User: What is the target, and where does the binder sit on it?

Reply: It is a polymerase beta nucleotidyltransferase domain-containing protein from the bacterial division WOR-3, possibly just one domain of it. The site spans two helices, adjoining loops and part of a strand. Structures and binding effects here all come from computation, with nothing measured in a lab.

User: Here is the target sequence: MNLNETKQCLQNYFGTKTEILAAYLFGSACKGRMRKNSDIDIAVLIDADRGKKHLRYRIEISTDLSDLLKRRIDLVILNYSNLLIRAQVFETGLLVYERCSRSRALFQAASMSQYYDYKRYFQFHADILSSKIKEIGLG

And here is the starting binder, a nanobody: QVQLVESGGGLVQAGGSLRLSCAASGFTVSTNSIAWYRQAPGKEREWVAAIYATGNYKKYADSVKGRFTISRDNAKNTVYLQMNSLKPEDTAVYYCYVYMGSEYWGQGTQVTVSA

The two are predicted to dock like this:
Amino acid sequence: MNLNETKQCLQNYFGTKTEILAAYLFGSACKGRMRKNSDIDIAVLIDADRGKKHLRYRIEISTDLSDLLKRRIDLVILNYSNLLIRAQVFETGLLVYERCSRSRALFQAASMSQYYDYKRYFQFHADILSSKIKEIGLG
Amino acid sequence: QVQLVESGGGLVQAGGSLRLSCAASGFTVSTNSIAWYRQAPGKEREWVAAIYATGNYKKYADSVKGRFTISRDNAKNTVYLQMNSLKPEDTAVYYCYVYMGSEYWGQGTQVTVSA
């Protein structure tokens, strides 16, 4: 199944679920390096009110997609992922499904703003720690 | 023009059966995924079942598994929801739904299950 067929299958699946606001391919699948037996990395943005059962929802969707695509699926729910994963998806992923562009754009802007703020903070403190490790001879 | 028309709803006693139909026009049911949703009074619309474009792949909400069956008839361009062992909790307006760049809903058909 090629990339275009995979995108169509994902669009058809996500289209039946009104709580899915957007979906991305990311990792090796979106860069055209998808091998026959490799996992497919998929990220979804859901309606924020889906609450407490996100683990069960993640497993349900990944199981459905594995059955449809005949491949192992790694599913990430962006609403519950860390900023590093969000940044990876938004910077390098391929948007394959979008129900509500406004909600997606707002979530993406907020996530990337927080990511760049945290990146500056983390880099500043990592540089200080690295300098201290060099001073005391820890490798 | 994409349209969905539901039919087959009605009043039925608990333990009874109904078959809902979703007649589609403006697209083919054989190459598109179609879902059934329902909305009980005072509740949010909830997903019930879907039949996917990849042949016989079908999924059901936990609350209806083993009681409801989704199917399609490509010659009639129609999707069915066979509802068996009906419970009062199944009382709702039932909608069929397709996404084709935009959301398309039918007008709904009322199912009422009396105790």

How do they meet?

Reply: With each chain numbered sequentially, rather than by an antibody scheme, the binder's CDR1 lies by target Asn12 and Thr16. CDR2 reaches across to target Asp64, Asp67 and Leu68, while CDR3 and the framework cover target Thr18 and Arg99. Mutations are always in the binder, and each candidate is compared with its parent, the best design so far.

User: What does Thr54Met/Tyr97Ser do? Thr54 in CDR2 grazes target Leu68, while Tyr97 in CDR3 packs against target Thr16 and Thr18 and hydrogen-bonds to Arg99.

Reply: The pair is predicted to weaken binding greatly, leaving no reliable pose. Serine probably cannot fill the ring's space, but methionine may contribute too.

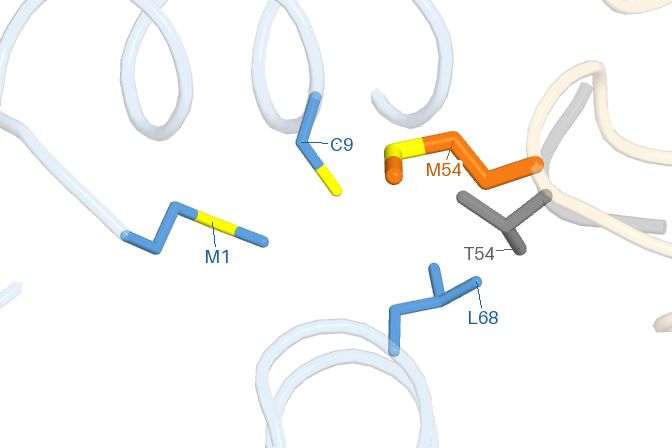
Thr54Met near target Met1, Cys9 and Leu68, with the old side chain gray, the new one orange and target residues blue. In every panel, a dashed line is a polar contact in that particular model; the text follows the consensus of the predictions, so the two can differ.

User: And Thr54Ala/Glu103Leu? Besides Thr54's light contact, this changes a CDR3 glutamate that forms a salt bridge with target Arg99.

Reply: Predicted binding is much weaker, and the binder has no trustworthy placement. Leucine cannot pair with a charge, a plausible cause, though the two mutations cannot be separated.

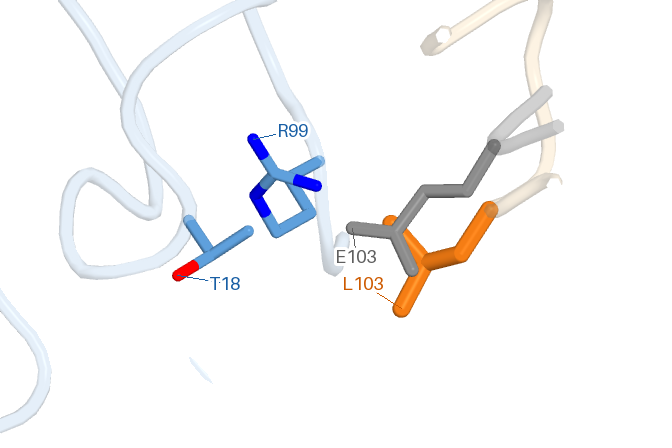
Glu103Leu with target Thr18 and Arg99.

User: Lys59 in CDR2 rests against target Asp64 and forms a salt bridge with it. What about Lys59Tyr?

Reply: It is expected to weaken binding severely. No dependable pose emerges, which suggests that this acidic spot wants a flexible, positive partner more than a neutral ring.

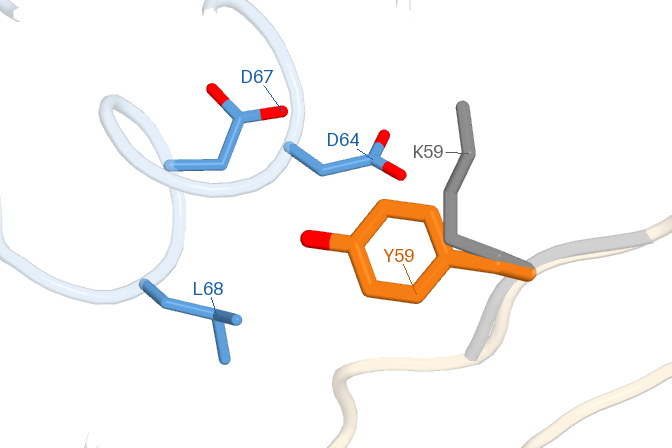
Lys59Tyr laid onto the parent's pose, with target Asp64, Asp67 and Leu68.

User: How does Tyr99Leu fare? This CDR3 tyrosine lies against the target's Gly15, Tyr97 and Arg99 and hydrogen-bonds to the Glu98 backbone.

Reply: Binding falls steeply in the prediction, and the pose becomes uncertain. Leucine is hydrophobic, but it likely cannot match a flat ring lying over a glycine and beside an arginine.

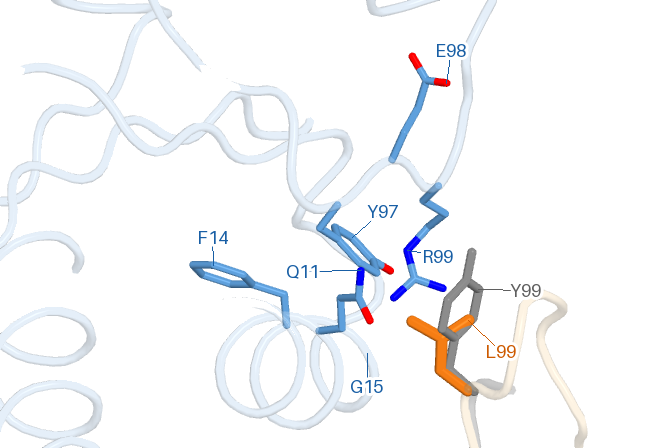
Tyr99Leu on the parent's pose, near target Gly15, Tyr97, Glu98 and Arg99.

User: Tyr52 in CDR2 packs against target Tyr13, Thr16 and Leu68. What happens with Tyr52Ile?

Reply: A large weakening is predicted, with no settled binding position. A short, branched side chain probably cannot bridge the two helices as tyrosine does.

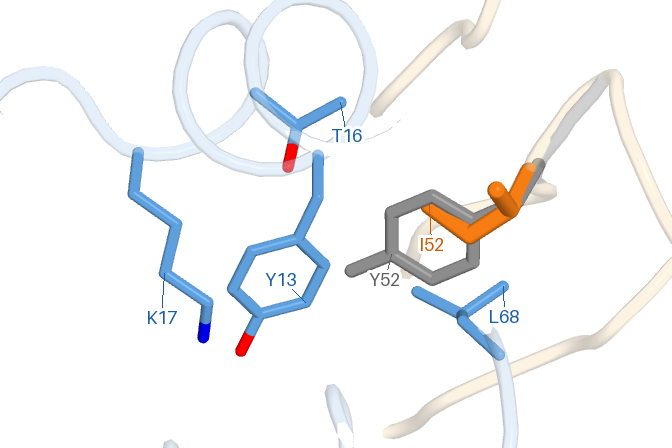
Tyr52Ile placed on the parent's pose, with target Tyr13, Thr16, Lys17 and Leu68.

User: What about Ser33Ala, in CDR1, where serine leans on target Asn12?

Reply: Predicted binding is essentially unchanged, so the parent stays. Alanine still touches Asn12 and hydrogen-bonds to it through the binder's backbone, so the serine hydroxyl seems dispensable.

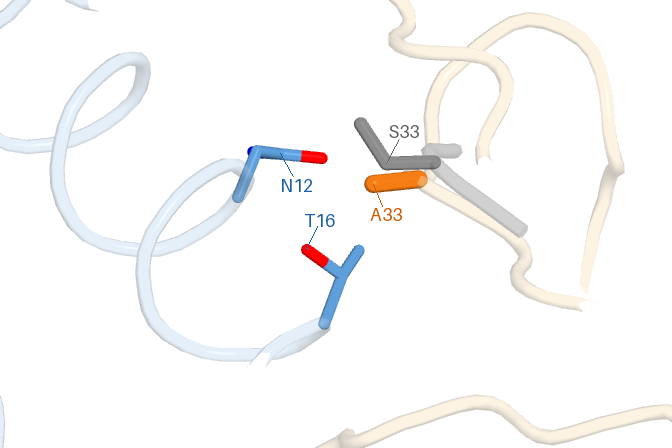
Ser33Ala beside target Asn12 and Thr16.

User: Ala50 in CDR2 sits against target Thr16. How does Ala50Tyr compare?

Reply: It is predicted to weaken binding drastically, and no convincing complex forms. Thr16 is already surrounded by binder side chains, so there is probably no room for another ring.

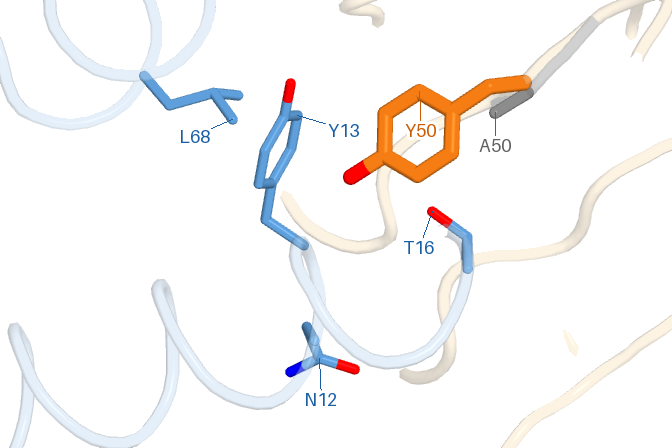
Ala50Tyr with target Asn12, Tyr13, Thr16 and Leu68.

User: Back at the serine touching target Asn12, what does Ser33Thr do?

Reply: The model predicts far weaker binding and cannot place the binder reliably. Since alanine is tolerated, threonine's extra methyl branch likely crowds a tight space against the helix.

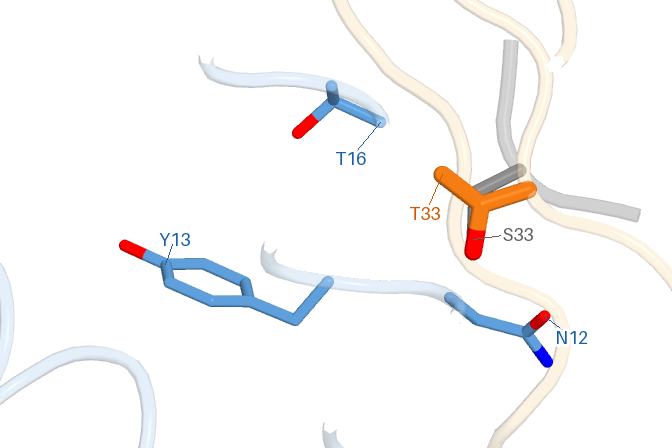
Ser33Thr with target Asn12, Tyr13 and Thr16.

User: And Tyr52Arg, replacing the ring that meets target Tyr13, Thr16 and Leu68?

Reply: Binding is expected to weaken sharply, again without a credible pose. Arginine has the reach but brings charge to a largely nonpolar spot. Together with isoleucine, it points to a preference for an aromatic ring.

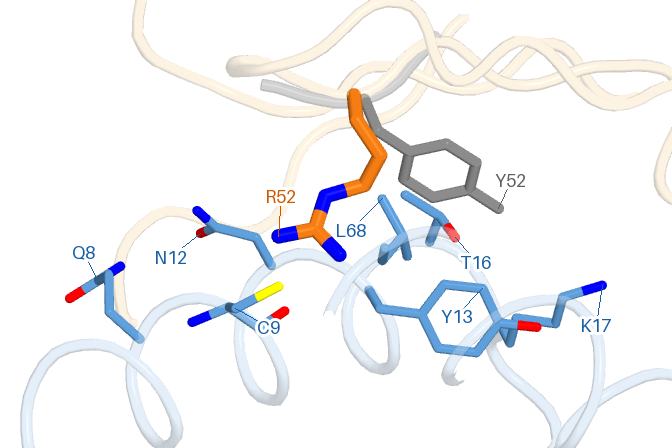
Tyr52Arg overlaid on the parent's pose, with target residues including Asn12, Tyr13, Thr16 and Leu68.

User: What does Glu103Pro do, given the glutamate's salt bridge with target Arg99?

Reply: This candidate is predicted to weaken binding substantially. Proline only brushes Arg99, and the salt bridge is gone. Losing the charge pair is a likely cause, though proline may also distort CDR3.

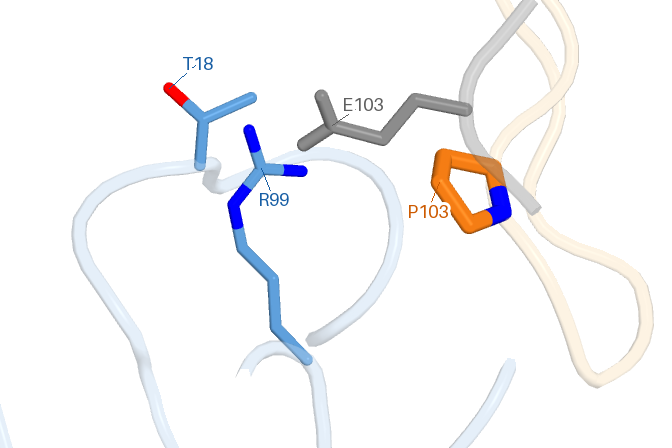
Glu103Pro near target Thr18 and Arg99.

User: Gly55 in CDR2 has no consistent contact with the target. What about Gly55Arg?

Reply: It is predicted to strengthen binding, and this candidate becomes the parent. Arginine hydrogen-bonds to the backbone of target Leu68 and rests against Lys70, while binder Tyr57 gains packing against Asp64. Exposed carbonyl oxygens at a helix end suit a positive hydrogen-bond donor, which may explain the gain.

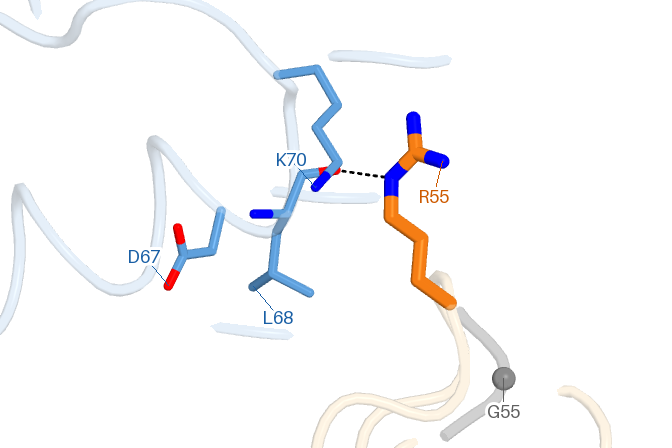
Gly55Arg with target Asp67, Leu68 and Lys70.

User: Ala53, also in CDR2, just skims target Asn12. How does Ala53Trp do?

Reply: Computed binding is much weaker. Tryptophan packs against target Gln8 and Asn12, but binder Thr54 loses its contact with Leu68. The bulky ring may push the loop out of place, costing more than it adds.

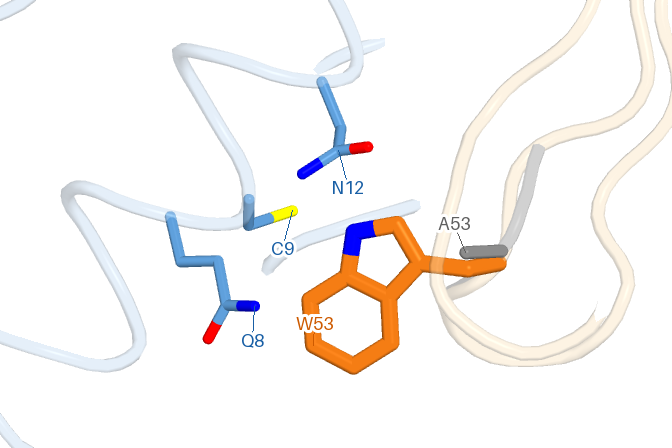
Ala53Trp with target Gln8, Cys9 and Asn12.

User: What about Ser33Thr/Tyr57Arg? Ser33 touches target Asn12, while Tyr57 in CDR2 hydrogen-bonds to target Asp64 and Asp67 and packs against both and Leu68.

Reply: Together they are predicted to weaken binding heavily, with no firm pose. Ser33Thr does that alone in the earlier parent, so this says little about arginine at position 57.

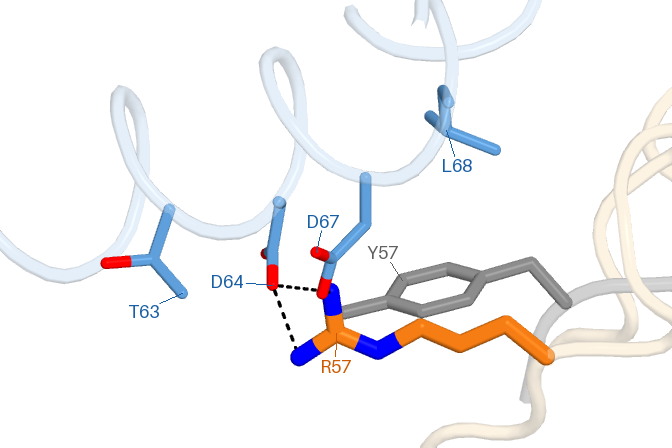
Tyr57Arg with target Thr63, Asp64, Asp67 and Leu68.

User: In this parent, Thr54 packs against target Cys9 and Leu68. What does Thr54Ile change?

Reply: Predicted binding stays about level, and threonine is retained. Isoleucine keeps the Cys9 contact but not the one with Leu68. Both side chains branch close to the backbone, and the hydroxyl appears unnecessary.

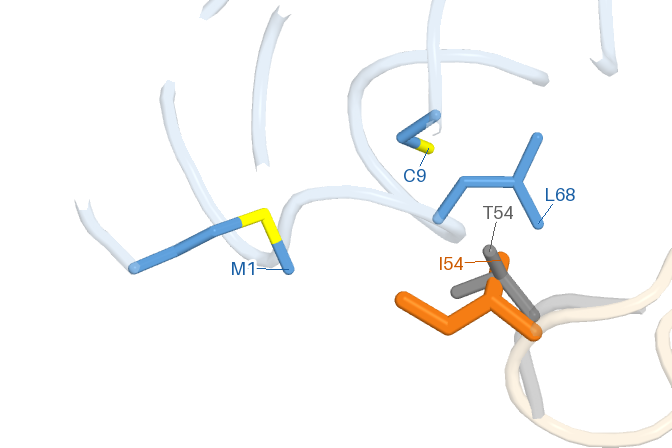
Thr54Ile near target Met1, Cys9 and Leu68.

User: Ala35 in CDR1 makes only faint contact with target Thr16. And Ala35Gly?

Reply: The prediction is a major weakening of binding. Glycine also makes faint contact with Thr16, so the contacts do not explain it. The methyl group may support the nanobody's own structure.

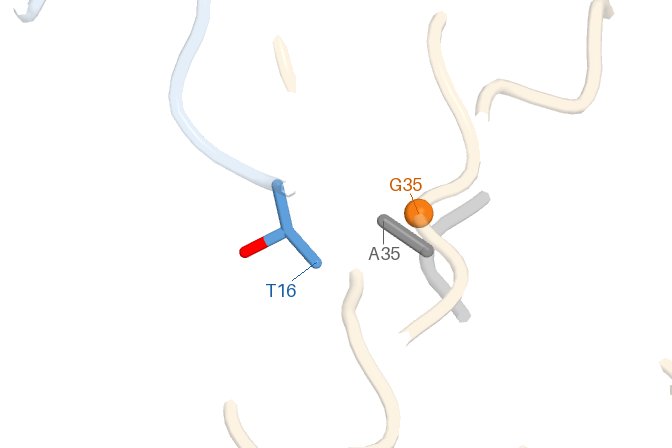
Ala35Gly beside target Thr16.

User: How about Tyr57Trp/Tyr99Phe? Tyr57 contacts target Asp64, Asp67 and Leu68, hydrogen-bonding to both aspartates. Tyr99 packs against the target's Gly15 and Tyr97 and hydrogen-bonds to the Glu98 backbone.

Reply: The pair is predicted to strengthen binding, and both mutations pass into the new parent. Tryptophan keeps the packing and the Asp67 hydrogen bond, drops the one to Asp64, and reaches target Tyr13. Phenylalanine gives up the Glu98 bond but lies against the target's Gly15, Tyr97 and Arg99. Binder Tyr52 gains contact with Asn12, while Arg55 and Lys59 stop packing against Lys70 and Asp64, respectively. Broader aromatic packing may be the reason, but neither mutation can be credited alone.

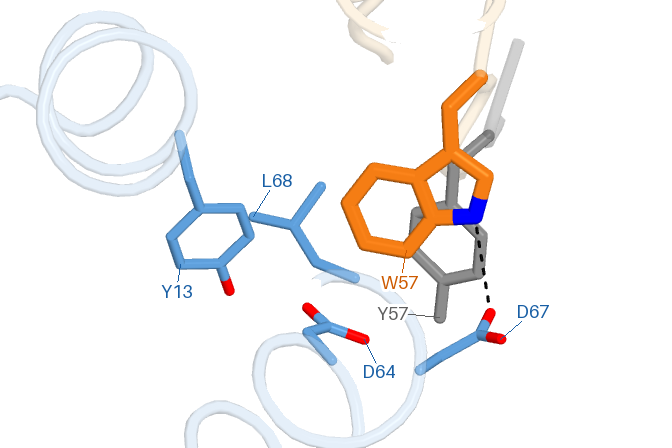
Tyr57Trp with target Tyr13, Asp64, Asp67 and Leu68.

User: What happens with Ala53Pro, where alanine lightly touches target Asn12?

Reply: Binding is expected to strengthen, so proline is carried forward. It packs against Asn12, and framework Trp47 gains contact with target Lys17. Unlike tryptophan at this position, proline adds little bulk, and it may hold CDR2 in a suitable shape.

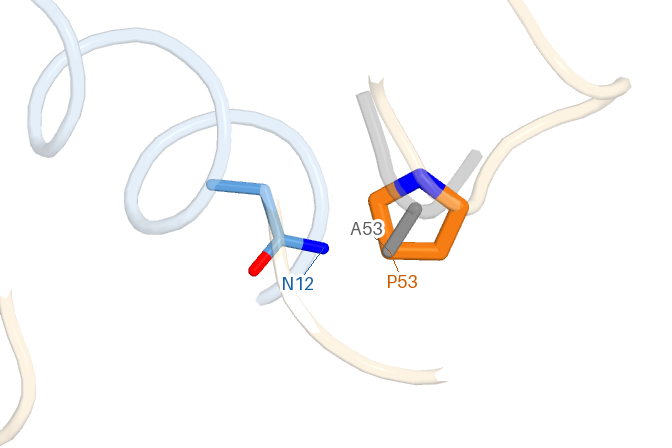
Ala53Pro beside target Asn12.

User: Which design is best overall?

Reply: The one carrying Ala53Pro/Gly55Arg/Tyr57Trp/Tyr99Phe. It is predicted to bind far more strongly than the start, with a confidently modelled interface.

Its sequence is: QVQLVESGGGLVQAGGSLRLSCAASGFTVSTNSIAWYRQAPGKEREWVAAIYPTRNWKKYADSVKGRFTISRDNAKNTVYLQMNSLKPEDTAVYYCYVFMGSEYWGQGTQVTVSA

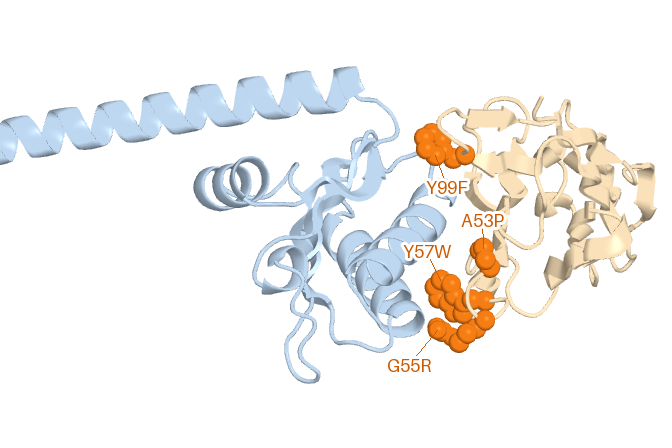
The whole final complex, with the target pale blue, the binder pale orange and side chains that differ from the start as orange spheres.

User: So what does this target want from a binder?

Reply: The predictions favor aromatic rings at three binder positions: tyrosine at 52 against target Asn12, Tyr13 and Thr16; tryptophan at 57 spanning target Tyr13 and the Asp64 to Leu68 helix; and phenylalanine at 99 over target Gly15. The last two are supported as a pair. Binder Tyr37, Tyr97 and Trp105 cover target Thr18, though none is tested alone.

They also favor charge pairs, binder Lys59 with target Asp64 and binder Glu103 with target Arg99. Binder Arg55 adds hydrogen bonds to the target backbone at Asp67 and Leu68, despite the like charge of nearby Lys70.

Facing target Asn12 and Thr16, compact side chains do best: serine or alanine at 33, alanine at 35 and 50, and proline at 53. Position 54 accepts threonine or isoleucine. The predictions argue against branching at 33, glycine at 35, large rings at 50 or 53, nonaromatic replacements at 52 or 99, and breaking either of those charge pairs.